# Designing an antibody Fv against a Cro/C1-type HTH protein

Our target is a Cro/C1-type HTH DNA-binding domain-containing protein from Eubacteriales: MSRTSEYKKEHDTKNIFYVKKYGKMHVCLAEIIERKHMTRNALARATDTRFEVVKKWYDDSITSIDLDVLARFCYVLDCKPEDLIKYQIEES

Our starting Fv is: VH: EVKLVESGGGLGQPGGSLRLSCATSGFTFSASVLNWARQPPGKALEWLGFIRTKVEGDTTEYSASVKGRFTISRDNSQGILYLQMNTLRAEDSATYYCAREDLFGNDYWGQGTSVTVSS VL: DVLMTQTPLSLPVSLGDQASISCRFSQSIVSSNGNTYVEWYLQKSGQSPKLLIYKASNRASGVPDRFSGSGSGTDFTLKISRVEAEDLGVYYCFQDLGNSHTFGGGTKLEIK

Modelled complex:
Amino acid sequence: MSRTSEYKKEHDTKNIFYVKKYGKMHVCLAEIIERKHMTRNALARATDTRFEVVKKWYDDSITSIDLDVLARFCYVLDCKPEDLIKYQIEES
Amino acid sequence: EVKLVESGGGLGQPGGSLRLSCATSGFTFSASVLNWARQPPGKALEWLGFIRTKVEGDTTEYSASVKGRFTISRDNSQGILYLQMNTLRAEDSATYYCAREDLFGNDYWGQGTSVTVSS
Amino acid sequence: DVLMTQTPLSLPVSLGDQASISCRFSQSIVSSNGNTYVEWYLQKSGQSPKLLIYKASNRASGVPDRFSGSGSGTDFTLKISRVEAEDLGVYYCFQDLGNSHTFGGGTKLEIK
């Protein structure tokens, strides 16, 4: 606990590079299934995925990704992982 | 390479029927939304309808101008989209296009097939 | 029913001019997810339409940056900052929200 704080302070002093503001990950499932004219229920059934999981992807509210769920979405939607998950840098 | 080729156009008679085909390759047909559109000579493009993916049960939607007269269907095993045109009218004379609705719009179009309905 | 009006129907220009084409809807066409599925197509004589802009403001692959789309709600605009000869043809706005799709009436971009 306190050693973590001390390590962090010492590490910052030795690093001349500032931590840059980085972008945000966006999950684009809502747009994709709108483009496919597909319901969330149809996707959940076709991918054998709980509706609540599909809803979290749809709402862009997930914080971790099950790779098998990602693969099933890509297969059913005929898309690539980069269509579903996008890194975006916000401009000031 | 994504490819769409329309066929089955030609001369029709008022009140008659024609069936157009759109042969496809280079993409997962059953996972794709497909559209029909037409363009009378010298006039604007007109959307006719689309067919949803197999996962959505291949359900269809139509413009008011053709609803009840035209039927969109597809053979998922052969990758062929169809437009059944019944009760033909002179106003149906046009070049007919099929298009794949991609995530970024209708980015893949066929070259079209011409339909002429004689008076 | 959502009415769509594209203006002008004919737009004569000189090469190098800025061109502006408008598409107006009778009601908002924003999806429940906040996306606006307005597209712009160019159809050159004897060719199938080609996608220029999708989702109101995004250029399709290979489209020069002199093309830009903008707008929200009911009013949308395609701008060409410096018209070139290969830009001549008929431009269509298109919406594909929900259970139906609609093309605008077209705008012929032509030399004065």

The site is largely helical. The light chain meets target Glu31 and Glu34, both chains reach Arg35 and the loop residue His37, and the heavy chain covers Lys36, Met38 and Asp78. Numbering is sequential along each chain, and residues without a chain label are the target's. Structures and binding effects alike are computed, with no experimental test. Each design is compared with the parent sequence, the best so far.

1. Here is the prediction for asparagine in place of heavy-chain Thr28: binding is up. The new side chain rests against target Asp78 but loses threonine's hydrogen bond, while light-chain Asn35 gains contact with Glu31. These contacts hardly explain the improvement, but the change carries forward.

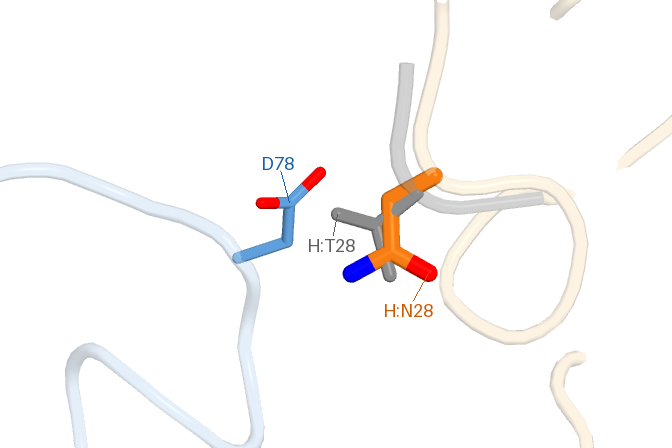
Asparagine replacing heavy-chain Thr28 near Asp78, with the old side chain gray, the new orange and the target blue. Only one of the repeated predictions is pictured each time, with dashes for its possible hydrogen bonds; the text goes by what most predictions agree on, which may be fewer bonds.

2. Heavy-chain threonine in place of Asn28, asparagine in place of Ala31 and proline in place of Leu103 probably leave the antibody binding far less tightly. Heavy-chain position 103 loses its backbone hydrogen bond to Arg35 and its contact with Asp83. Rigid proline may suit this loop poorly, outweighing hydrogen bonds gained at the other two positions.

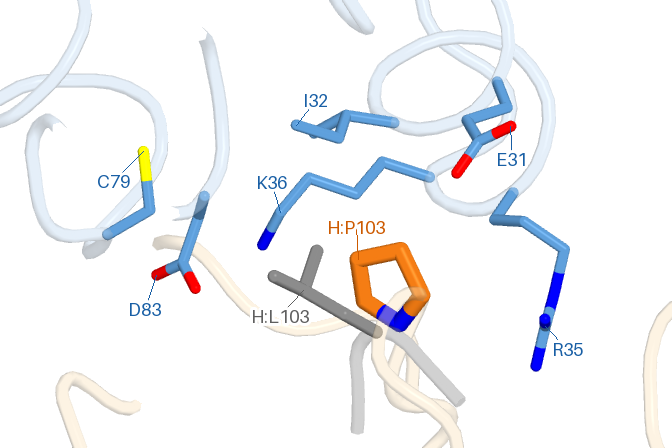
Proline replacing heavy-chain Leu103 near target Ile32, Arg35 and Asp83.

3. Grafting on isoleucine, aspartate and proline in place of heavy-chain Val55, Leu103 and Phe104, with alanine in place of light-chain Lys55, greatly loosens the predicted grip. No reliable complex emerges. Aspartate may be repelled by Asp83, which leucine touches, and alanine cannot keep lysine's salt bridge to Glu31.

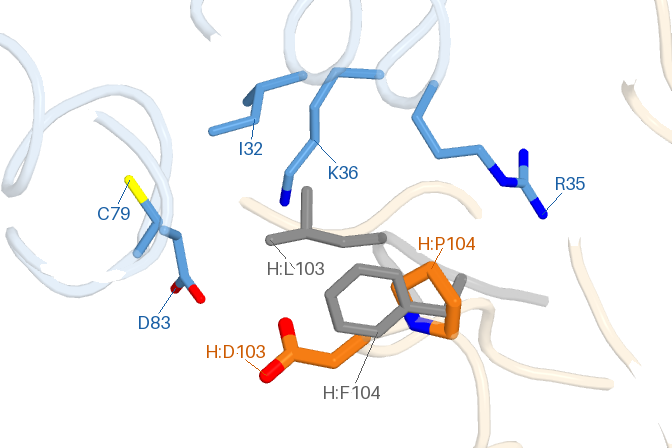
New heavy-chain Asp103 and Pro104, overlaid on the parent's pose near target Ile32 and Asp83.

4. We evaluate threonine, serine and aspartate in place of heavy-chain Val33, Phe50 and Asn106, with tyrosine in place of light-chain Asn35, and predict a much looser binder. Its placement is uncertain. Valine and phenylalanine lie against His37 in the parent sequence, and small polar replacements plausibly support that ring less well.

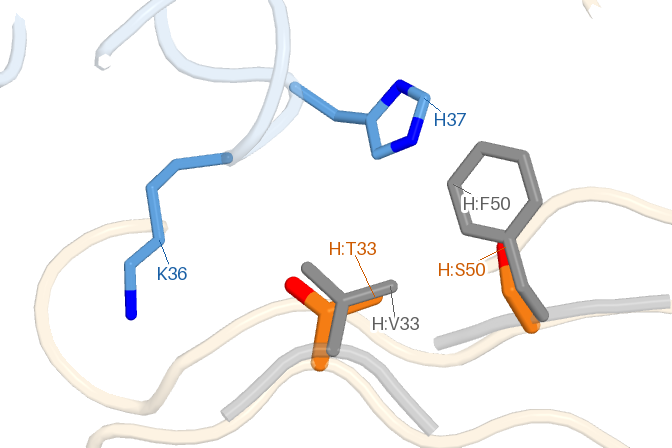
New heavy-chain Thr33 and Ser50, overlaid near target Lys36 and His37.

5. Versus the parent sequence, the design with serine, threonine, methionine and arginine in place of heavy-chain Arg52, Asp102, Leu103 and Gly105 is probably much weaker. Without a dependable structure, we can only suspect the removal of heavy-chain Arg52, which lies against His37 and hydrogen-bonds to its backbone.

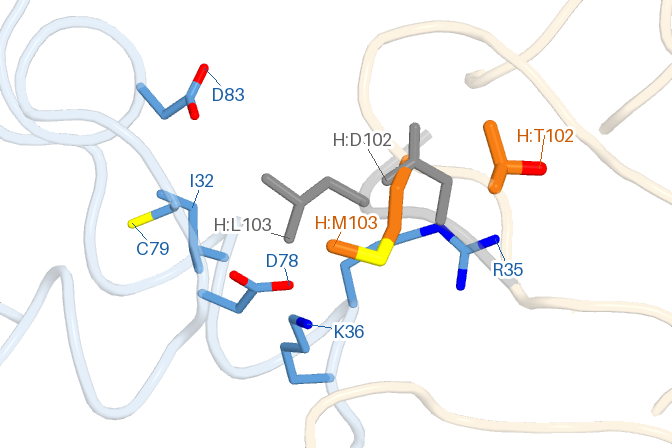
New heavy-chain Thr102 and Met103, overlaid near target Ile32, Arg35 and Lys36.

6. Here is the call for arginine and glutamine in place of heavy-chain Asp102 and Gly105, with tyrosine and serine in place of light-chain Lys55 and His101: predicted binding is sharply down. The pose is unresolved. Removing Glu31's salt-bridge partner and adding positive charge near Arg35 could both hurt.

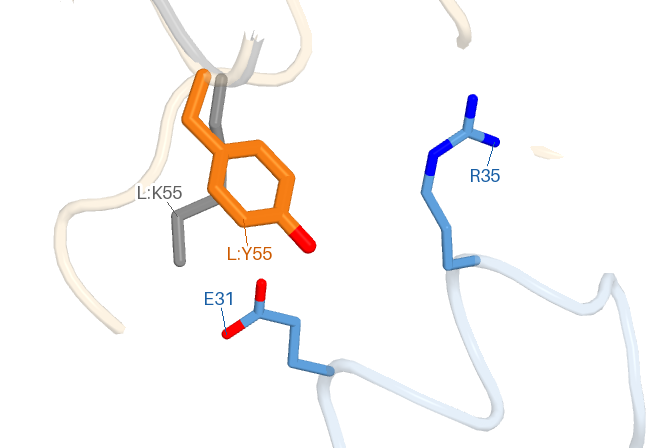
Tyrosine replacing light-chain Lys55, overlaid near target Glu31 and Arg35.

7. Leucines in place of heavy-chain Ala31 and Asn106, with tryptophan in place of light-chain Tyr37, probably leave the antibody binding more tightly. Tryptophan preserves tyrosine's hydrogen bond to Glu34 and its packing against Glu34 and Arg35, and also reaches Glu31. The leucines make little contact, so the broader ring is a likely contributor, though it is not tested alone. All three changes carry forward.

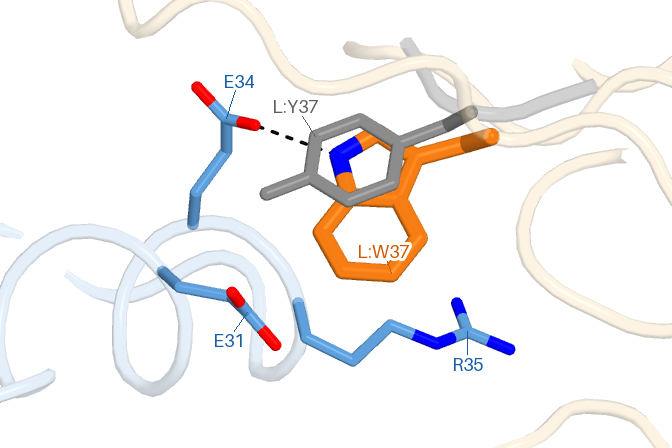
Tryptophan replacing light-chain Tyr37 near target Glu31, Glu34 and Arg35.

8. Grafting on methionine, aspartate and arginine in place of heavy-chain Leu34, Glu101 and Phe104, with valine in place of light-chain Asn35, improves the predicted grip. The shorter acid keeps the Arg35 salt bridge but loses a hydrogen bond to His37. Valine still touches Glu31 but cannot hydrogen-bond to Glu34, and arginine only grazes Arg35 and Asp83. Although the backbone of heavy-chain Leu31 now bonds to Lys36, the contacts offer no clear explanation. This becomes the parent sequence.

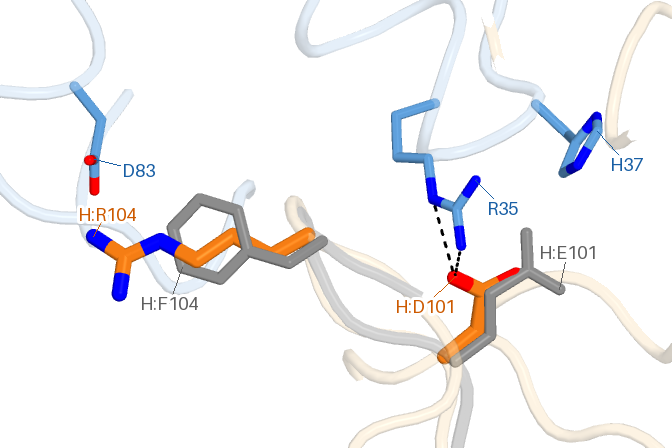
New heavy-chain Asp101 and Arg104 near target Arg35, His37 and Asp83.

9. We evaluate tyrosine, histidine and glutamine in place of heavy-chain Asn28, Val33 and Phe50, with glutamine in place of light-chain Glu39, and expect far looser binding. No convincing pose appears. Possible causes are losing nonpolar support for His37 and neutralizing an acid that pairs with Arg35.

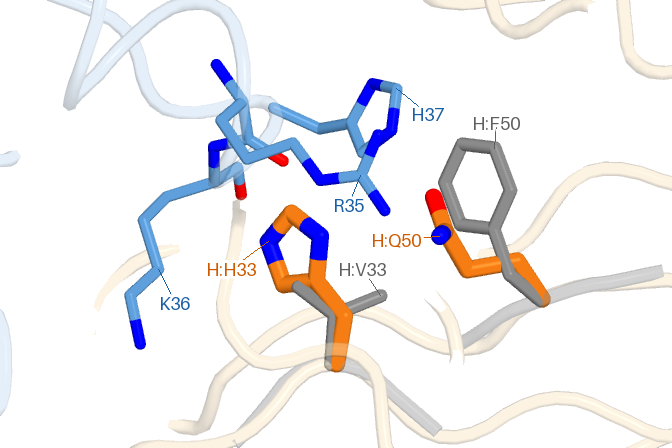
New heavy-chain His33 and Gln50, overlaid near target Lys36 and His37.

10. The design with leucine and threonine in place of heavy-chain Phe50 and Asp102, and tyrosine and leucine in place of light-chain Glu39 and Asp96, is probably far weaker than the parent sequence. Heavy-chain Leu50 still touches His37, but the light-chain salt bridges to Arg35 give way to a hydrogen bond and packing. Neutral neighbors seem poor substitutes for acids around this positive charge.

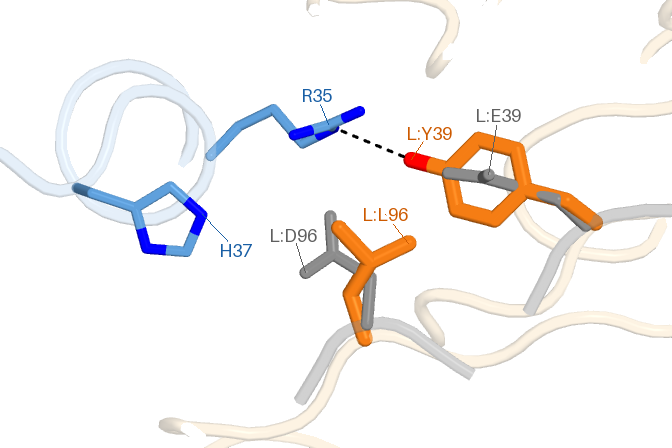
New light-chain Tyr39 and Leu96 near target Arg35 and His37.

11. Here is the prediction for serine and tyrosine in place of heavy-chain Phe50 and Leu106, with asparagine and threonine in place of light-chain Lys55 and His101: binding falls steeply. The antibody cannot be placed reliably, perhaps because it lacks both phenylalanine's ring against His37 and lysine's charge opposite Glu31.

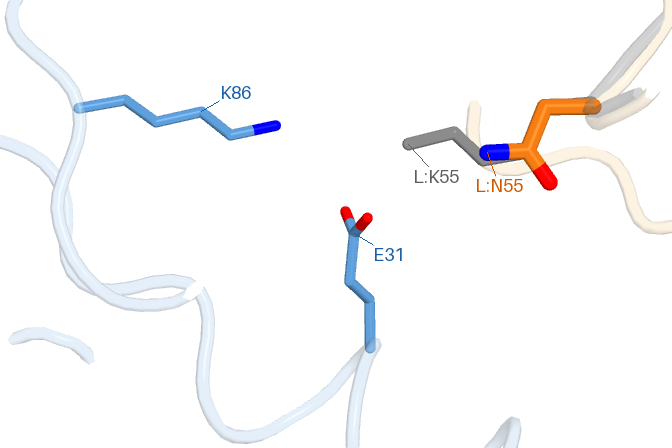
Asparagine replacing light-chain Lys55, overlaid near target Glu31 and Lys86.

12. Tyrosine, isoleucine, glutamine and tyrosine in place of heavy-chain Asn28, Leu31, Asp102 and Leu103 probably leave binding much weaker. Heavy-chain Tyr103 keeps Ile32 and reaches Glu31, but abandons leucine's contacts with Lys36 and Asp83. Backbone hydrogen bonds to Arg35 and Lys36 also disappear, and the new polar contacts apparently fail to compensate.

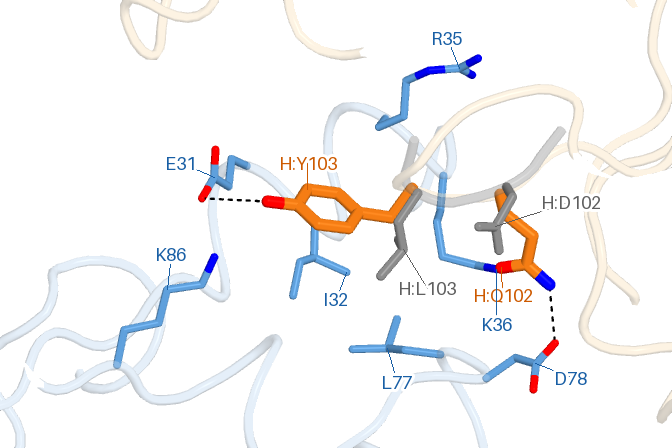
New heavy-chain Gln102 and Tyr103 near target Glu31, Ile32, Lys36 and Asp78.

13. Grafting on leucine, glycine and methionine in place of heavy-chain Glu56, Asp101 and Leu106, with aspartate in place of light-chain Ser32, greatly loosens the modeled grip. Leucine touches Met38 but cannot reproduce glutamate's hydrogen bonds to the side chain and backbone of Thr39. Glycine forfeits a salt bridge to Arg35. Either loss could matter.

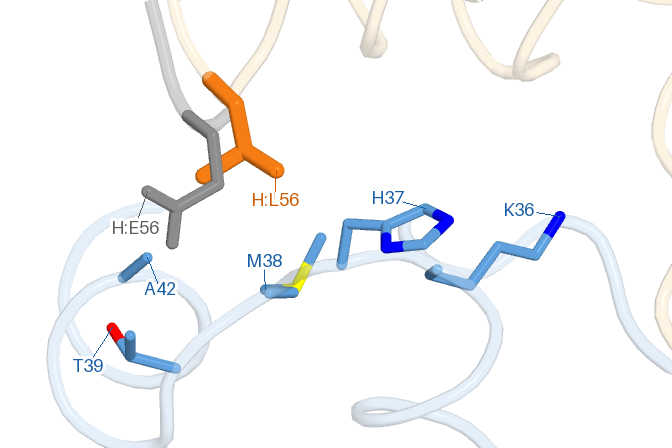
Leucine replacing heavy-chain Glu56 near target Met38, Thr39 and Ala42.

14. We evaluate arginine, lysine and tyrosine in place of heavy-chain Asn28, Glu56 and Leu103, with serine in place of light-chain Asp96, and predict a much looser binder. Arginine gains a salt bridge to Asp78. That seems too little when lysine loses the Thr39 hydrogen bonds, tyrosine touches only Ile32, and serine reduces an Arg35 salt bridge to a hydrogen bond.

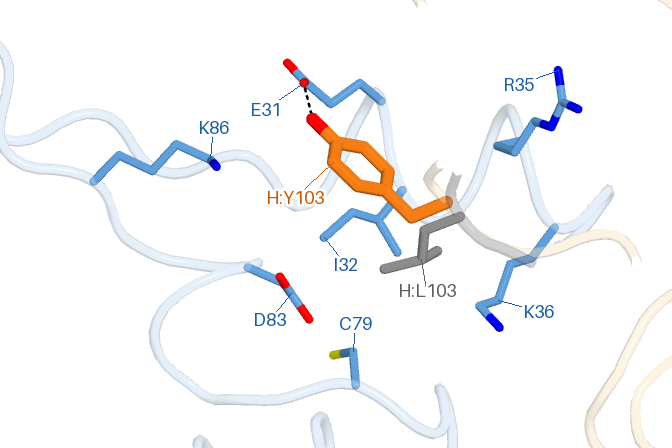
Tyrosine replacing heavy-chain Leu103 near target Ile32, Lys36 and Asp83.

15. Versus the parent sequence, the design with threonine in place of light-chain Ser31 is probably an equally good binder. Both hydroxyls hydrogen-bond to Glu34, and threonine's extra packing brings no evident benefit. We keep serine.

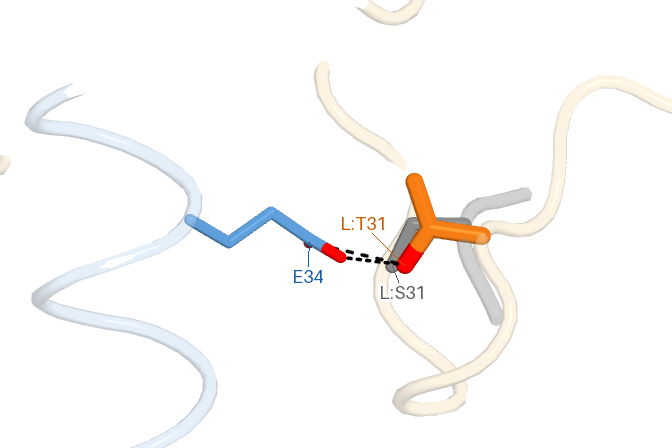
Threonine replacing light-chain Ser31 near target Glu34.

16. Here is the call for asparagine and proline in place of heavy-chain Leu31 and Leu103, with tyrosine in place of light-chain Trp37: expected binding is far down. There is no trustworthy pose. The leucines' packing, against Val76 and around Ile32, may suffer, as may tryptophan's reach to Glu31.

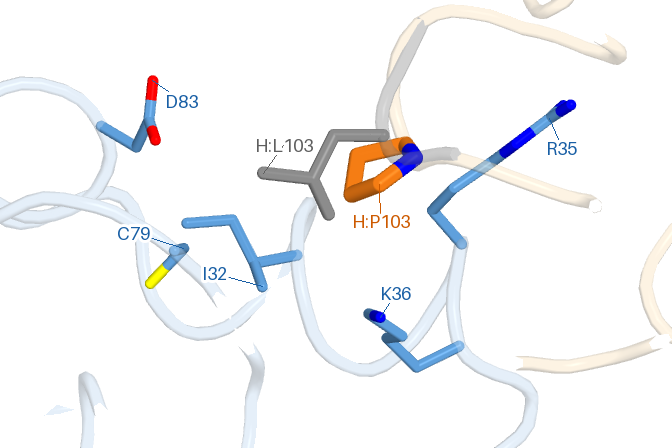
Proline replacing heavy-chain Leu103, overlaid near target Ile32, Lys36 and Asp83.

17. Isoleucine in place of heavy-chain Lys54, with valine, leucine and tyrosine in place of light-chain Ile29, Val30 and His101, probably leaves the antibody binding more tightly. Where histidine merely brushes target His37, tyrosine lies against it and forms a hydrogen bond. The backbone of light-chain Gly98 also bonds to His37. The other changed residues make no lasting target contact, though they may help shape the loops. All four changes are kept.

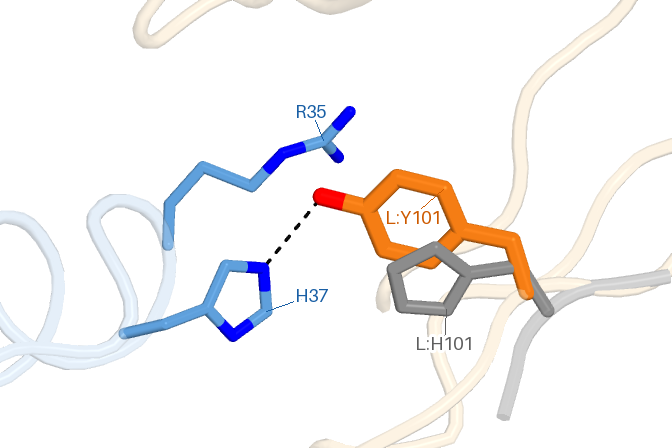
Tyrosine replacing light-chain His101 near target Arg35 and His37.

Design 17 is the best overall, predicted to bind far better than the start: VH: EVKLVESGGGLGQPGGSLRLSCATSGFNFSLSVMNWARQPPGKALEWLGFIRTIVEGDTTEYSASVKGRFTISRDNSQGILYLQMNTLRAEDSATYYCARDDLRGLDYWGQGTSVTVSS VL: DVLMTQTPLSLPVSLGDQASISCRFSQSVLSSNGVTWVEWYLQKSGQSPKLLIYKASNRASGVPDRFSGSGSGTDFTLKISRVEAEDLGVYYCFQDLGNSYTFGGGTKLEIK

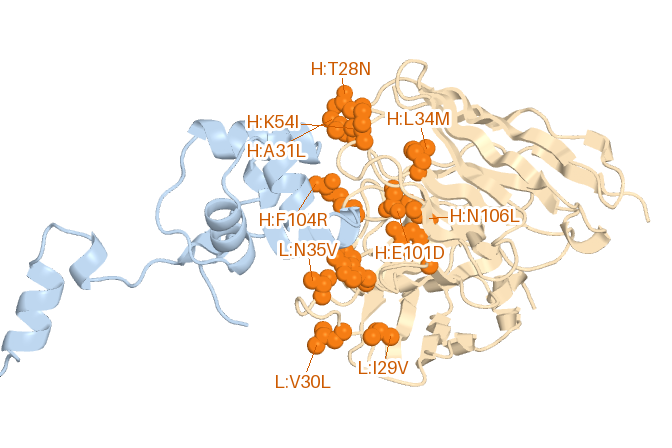
The final complex, with the target pale blue, the binder pale orange and side chains differing from the start as orange spheres.

So what does this target want? The predictions favor acids around Arg35, at heavy-chain 101 and light-chain 39 and 96. They favor enclosing His37 with nonpolar heavy-chain Val33 and Phe50 and hydrogen-bonding heavy-chain Arg52 and light-chain Tyr101. Glu34 takes hydrogen-bond donors at light-chain 31, 33 and 37, and Glu31 pairs with light-chain Lys55. Heavy-chain Glu56 supplies hydrogen-bond acceptors for Thr39, while aliphatic heavy-chain Leu103 fits among Ile32, Lys36 and Asp83.

The predictions argue against removing those charges, replacing heavy-chain Phe50 with something smaller or polar, and putting proline, aspartate or tyrosine at heavy-chain 103. Because most changes come in groups, these preferences remain inferences.